User: What surface of the DUF192 domain-containing protein does this nanobody cover?

Target: MHFDQINKYQLGFKLTLVTAALGLAACVSNAAGPGQSELATLDVRVGEHHVKAELANTDLSRQIGLMNRKELGKNSGMLFVFNRSETQCMWMKNTLIDLDVAFADPSGRILNIEQMKAGTADIHCSSGNAKLALEMNRNWFSKHGVVAGERLHVPEQAMDTQE

Starting nanobody: DVQLVESGGGLVQPGGSLRLSCAASESIFSGSNMAWYRQGPGEQRELVAVIDPDGDTGYADSVKGRFTISRDNAKNMVYLLMSNLRPEDTAVYYCNRMGSHPWGQGTQVTVSS

Computed backbone of the complex, before any changes:
Amino acid sequence: MHFDQINKYQLGFKLTLVTAALGLAACVSNAAGPGQSELATLDVRVGEHHVKAELANTDLSRQIGLMNRKELGKNSGMLFVFNRSETQCMWMKNTLIDLDVAFADPSGRILNIEQMKAGTADIHCSSGNAKLALEMNRNWFSKHGVVAGERLHVPEQAMDTQE
Amino acid sequence: DVQLVESGGGLVQPGGSLRLSCAASESIFSGSNMAWYRQGPGEQRELVAVIDPDGDTGYADSVKGRFTISRDNAKNMVYLLMSNLRPEDTAVYYCNRMGSHPWGQGTQVTVSS
Repeated sequence: MHFDQINKYQLGFKLTLVTAALGLAACVSNAAGPGQSELATLDVRVGEHHVKAELANTDLSRQIGLMNRKELGKNSGMLFVFNRSETQCMWMKNTLIDLDVAFADPSGRILNIEQMKAGTADIHCSSGNAKLALEMNRNWFSKHGVVAGERLHVPEQAMDTQE
Repeated sequence: DVQLVESGGGLVQPGGSLRLSCAASESIFSGSNMAWYRQGPGEQRELVAVIDPDGDTGYADSVKGRFTISRDNAKNMVYLLMSNLRPEDTAVYYCNRMGSHPWGQGTQVTVSS
């Protein structure tokens, strides 16, 4: 009955302790600081350019941002939606890649664009009352000719925070 | 529930020092970047200093070398030691989780020449 099938698996019966050793080595160093999985994305239009932006619209998602991300797609970014239109500030602690940020008012008008160096604790703030911030890879705005005064076009339903 | 209570403000002469305290609820404080902000008369609220859960800090250029932010994770407390105060430091000072939106009442700091 079973002997024909068992012959090829007799050596495979050897305790199967194979998996025990693998779990030890990999987990230790990756206990790096906070991070988050990729958030839901939306299309944001900046001038004639389209960006696939993850939406950070809660206290937690805004605090984590792009921390511990090792890369960001060329036209991918993160859109921060704040609860109130006021001066907003960011820093790059635990952020592994260089980013530029465009701060924008409730209408989507860009107030200022800041260059932010990976891993630094320098504080970068909006020049006026910002409702939005769009983070992109370093030089994305300058490469696409995006300057202060231009407009982020954000779907209306994304303008509410989930607080 | 009361989420944030700032204290320690007052009237101080230029060149003086003052230590602000912030008591925060666990739900705001634990695991969060905590920050001090200030708002002068007719001005927008500006971030002054930030401290992450591990104690690493960042400062606005206007206060670097004069202000020190610190935290006590066991007590859910954040502090701001202000030294060499100037009239331009006159403001209501607020503590908060960076990016959070219930604000406390703040504590007034007045630097009088």

Advisor: Mostly loops, plus a helical stretch. With each chain numbered sequentially, binder L47, V50, D52 and M98 cover a largely hydrophobic patch of target C89, M90, W91 and I123. Binder D56, K64 and R97 form salt bridges with target K93, D122 and D59, respectively. All structures and outcomes here are computed predictions, untested by experiment.

User: What affinity change is expected from H101Y?

Advisor: A predicted decrease. In CDR3, H101 rests against target N83 and R84. With tyrosine, the nanobody has no reliable placement, so the contacts leave the cause open.

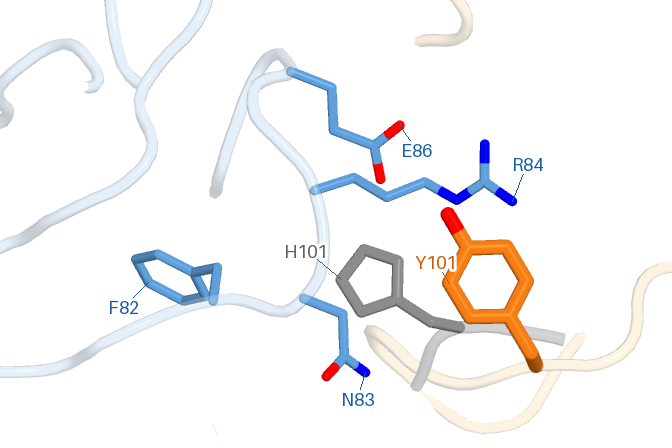
H101Y near target N83 and R84, with the old side chain gray, the new one orange and target residues blue. These views use one predicted model apiece and draw its polar contacts as dashes; only those that persist from model to model count as bonds in the text.

User: Would you keep S32N+N33T+D52Q or drop it?

Advisor: Drop it; predicted binding suffers. In CDR1, S32 grazes target Q63 and the N33 backbone hydrogen-bonds to it, while D52 in CDR2 lies against target W91. The variant's position is uncertain, and no single substitution can be blamed.

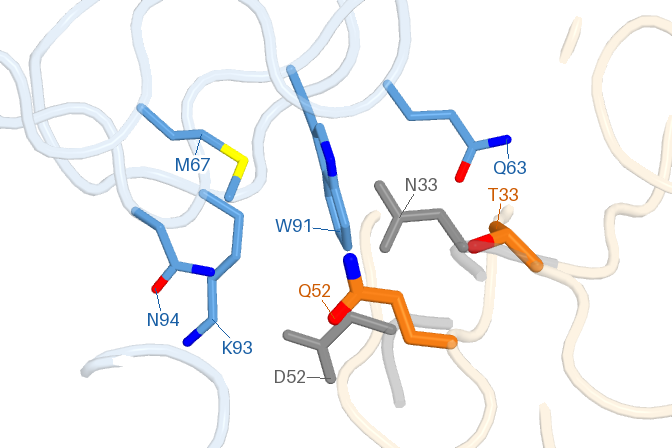
D52Q and N33T with target Q63, W91 and K93.

User: Would D56K+G58E+Y59H bind less well than the running best?

Advisor: Yes, less well, by prediction. These CDR2 substitutions leave no dependable pose. G58 and Y59 only brush target A121 and I123, but D56 pairs with target K93, so lysine there plausibly turns attraction into repulsion.

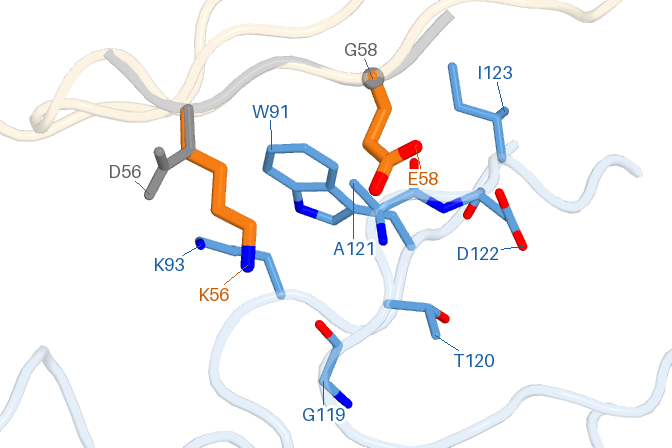
G58E and D56K, overlaid on the earlier pose, with target W91, K93 and D122.

User: Does S32T+T57S+Y59L make this a weaker binder?

Advisor: Not weaker, just about equivalent in the prediction, so the starting design remains the running best. T32 still skims target Q63, S57 skims W91 and A121, and L59 stays near I123 while leaving A121. Binder R97 stops packing against target Q63. Such light contacts apparently tolerate some variation.

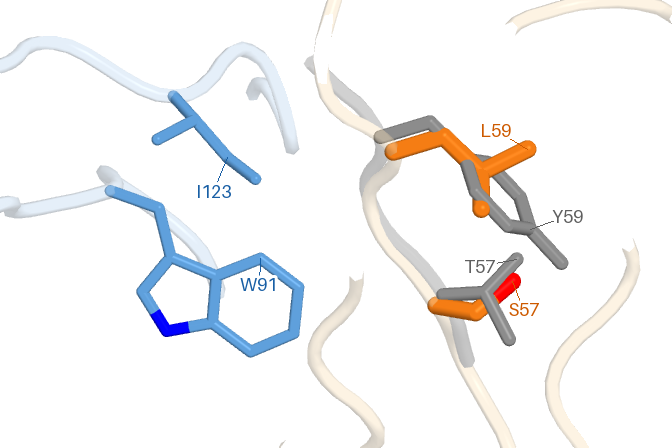
T57S and Y59L with target W91 and I123.

User: What is the expected affinity change for D52E?

Advisor: A large predicted decrease. Aspartate lies against target W91, while the glutamate variant cannot be placed reliably. The charge is unchanged, which suggests that the extra length is the problem.

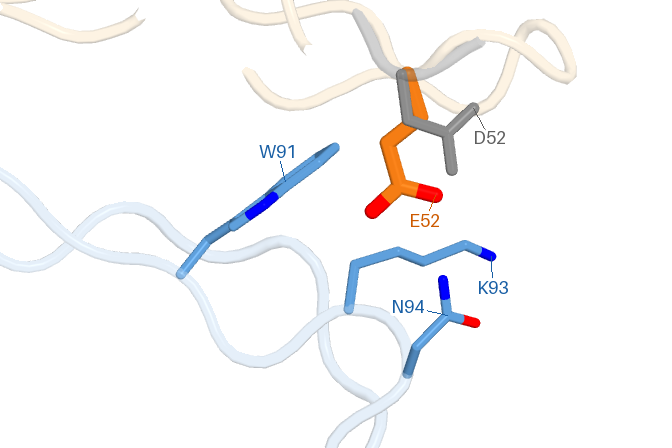
D52E, overlaid on the earlier pose, with target W91, K93 and N94.

User: Would you keep D52M?

Advisor: Drop it; modelled binding suffers. A hydrophobic side chain might seem suited to target W91, yet no convincing pose emerges. Like glutamate and glutamine, methionine may be too long here.

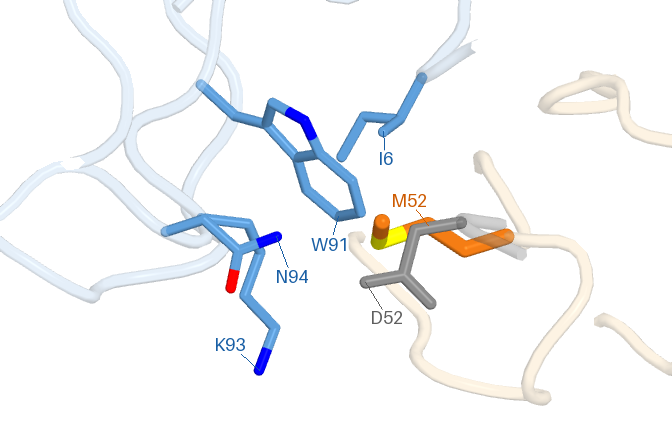
D52M with target W91, K93 and N94.

User: Would R97T+M98V+G99M bind less well?

Advisor: Yes, it is predicted to, and its placement is uncertain. In the running best, R97 pairs with target D59, M98 sits against target C89 and M90, and G99 grazes the helix. Removing the positive charge may hurt, but this round does not separate the three CDR3 substitutions.

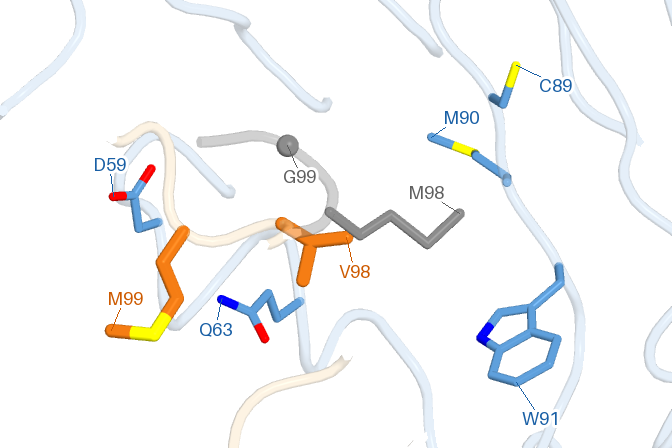
M98V and G99M, overlaid on the earlier pose, with target D59, C89 and M90.

User: Does S100Y weaken the binder?

Advisor: Yes, predicted binding is far weaker. S100 only just reaches target D59, and the tyrosine variant has no trustworthy pose. This part of CDR3 may lack room for a ring.

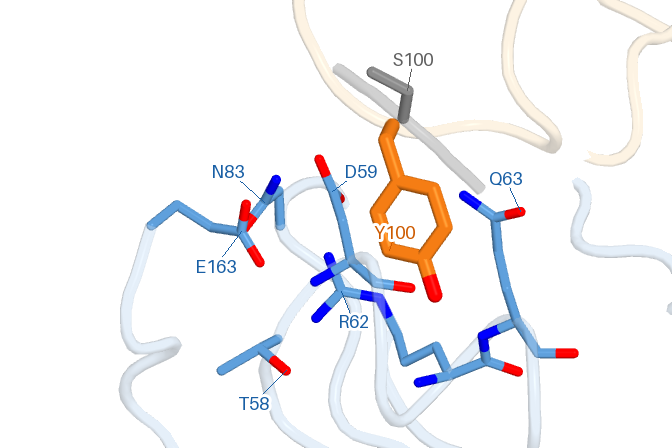
S100Y, overlaid on the earlier pose, with target D59, R62 and N83.

User: How is affinity expected to change with G58R+Y59W+S100R?

Advisor: It falls sharply in the prediction. All three positions touch the target only lightly, all gain bulk, and the pose becomes unreliable. Crowding is plausible, though its source is unresolved.

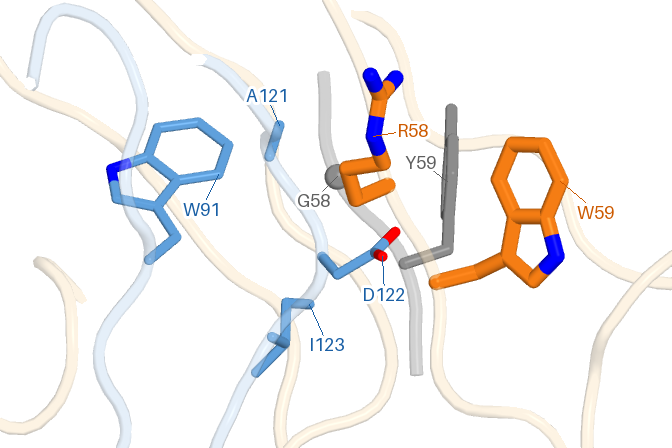
G58R and Y59W with target W91, A121 and I123.

User: Keep or drop G99F?

Advisor: Keep it; predicted binding improves, making this the running best. Glycine merely grazes target D59 and R62, whereas phenylalanine nestles against R62, Q63, F82, C89 and M90. The ring appears to fill a partly hydrophobic space between helix and loop, outweighing binder M98's lost contact with target M90.

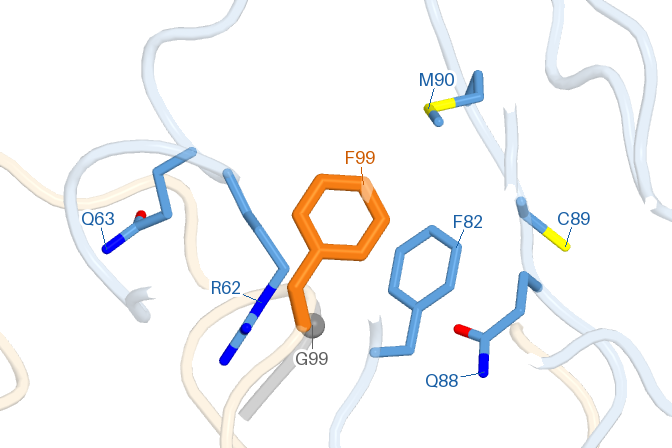
G99F with target R62, Q63, F82, C89 and M90.

User: Would S32Y+V50I bind less well than that running best?

Advisor: No, it is predicted to bind better, and both substitutions carry forward. Y32 lies against target L60 and Q63, where serine hardly reaches Q63. In CDR2, I50 keeps valine's contacts with target W91 and I123 using a larger hydrophobic side chain. Binder R97 shifts its packing from target Q63 to D59, and binder M98 gains a backbone hydrogen bond to Q63. Either substitution could be responsible.

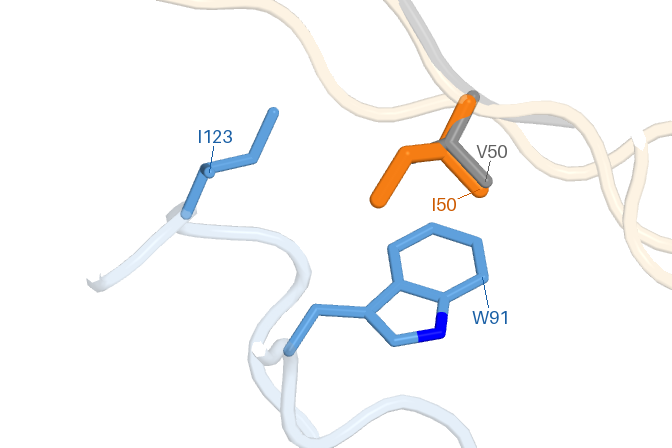
V50I with target W91 and I123.

User: Does M98W make it a weaker binder?

Advisor: Yes, weaker by prediction, so methionine stays. Tryptophan retains the backbone hydrogen bond to target Q63, adds a hydrogen bond to the C89 backbone and presses against C89, M90 and W91. These richer contacts do not explain the decline.

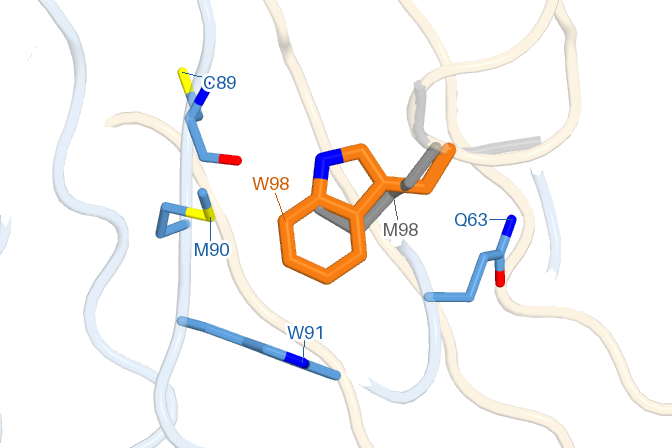
M98W with target Q63, C89, M90 and W91.

User: What affinity change is expected for Y32L+D52G+S100A?

Advisor: None to speak of is predicted, so the running best stands. L32 keeps target Q63 but loses L60, G52 only brushes target W91, and A100 still skims target D59. Binder R97 also loses its packing against D59. New packing by binder N33 against target W91, and binder F99 against target C89, may compensate.

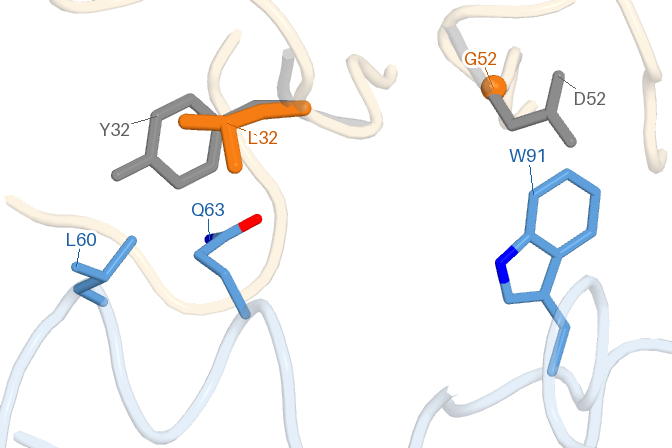
Y32L and D52G with target L60, Q63 and W91, the old binder overlaid on the new pose.

User: Would you keep D52S+S100G+H101Y?

Advisor: Keep it as the running best; computed binding improves. S52 stays against target W91, G100 makes no steady contact, and Y101 leans on target R84, giving up histidine's hydrogen bond and packing with N83. Binder D56 loses its salt bridge to target K93, while binder Y32 and R97 lose packing against target L60 and D59, so the contacts do not readily explain the gain. Since H101Y alone hurts the starting design, its effect may depend on neighbours such as the flexible G100.

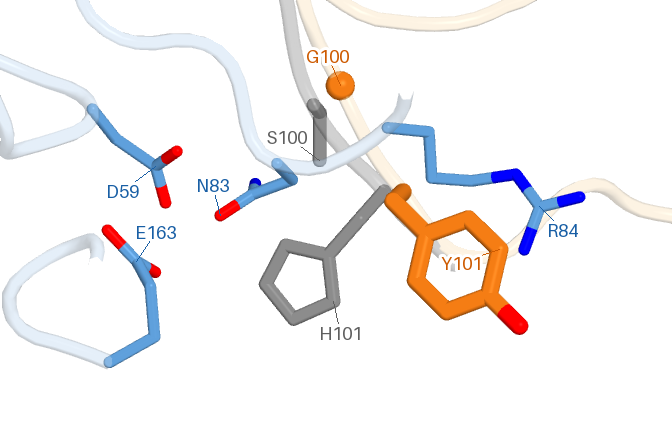
H101Y and S100G with target D59, N83 and R84.

User: Would N33S+R97K+M98W bind less well?

Advisor: No, better, according to the prediction, and all three are kept. S33 retains the backbone hydrogen bond to target Q63, though asparagine's additional bond goes. K97 preserves the salt bridge to target D59 and also packs against it. W98 keeps its backbone bond to target Q63, bonds to the C89 backbone and lies against Q63, M90 and W91. Binder Y32 and F99 regain packing with target L60 and Q63, respectively, while framework Q44 loses its hydrogen bond to target N129. Given its earlier result, tryptophan may need these altered surroundings.

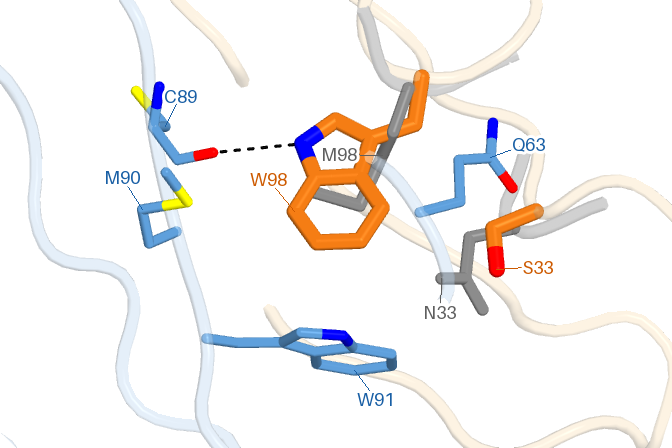
M98W and N33S with target Q63, C89, M90 and W91.

User: Which design is best overall?

Advisor: The one carrying S32Y+N33S+V50I+D52S+R97K+M98W+G99F+S100G+H101Y. It is predicted to bind far better than the start, with a confidently modelled interface.

Final nanobody: DVQLVESGGGLVQPGGSLRLSCAASESIFSGYSMAWYRQGPGEQRELVAIISPDGDTGYADSVKGRFTISRDNAKNMVYLLMSNLRPEDTAVYYCNKWFGYPWGQGTQVTVSS

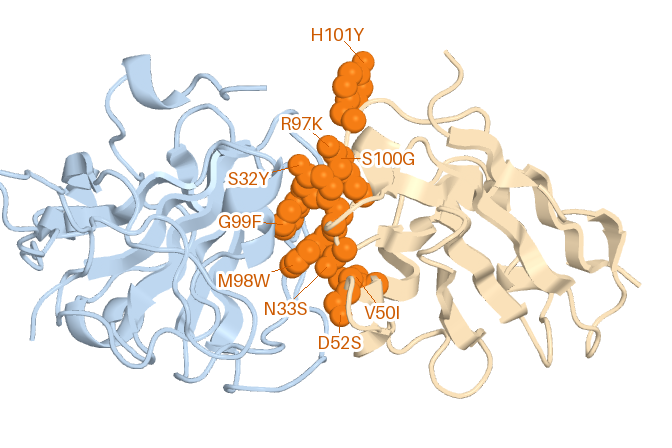
The whole final complex, with the target pale blue, the binder pale orange and substituted side chains as orange spheres.

User: What does this target want from a binder?

Advisor: The predictions favor an aromatic ring at binder position 99, between the target's helix and M90; G99F is the only gain shown in isolation. They also favor designs with hydrophobic L47 and I50 over target I123, Y32 against the helix, backbone hydrogen bonds from positions 33 and 98 to target Q63, and positive charges at 64 and 97 facing target D122 and D59. Binder W98 and Y101 are favored only alongside other substitutions. The predictions lean toward small residues at binder positions 52 and 100, and against long or bulky ones there. More tentatively, they argue against reversing the charge at 56 or adding bulk at 58.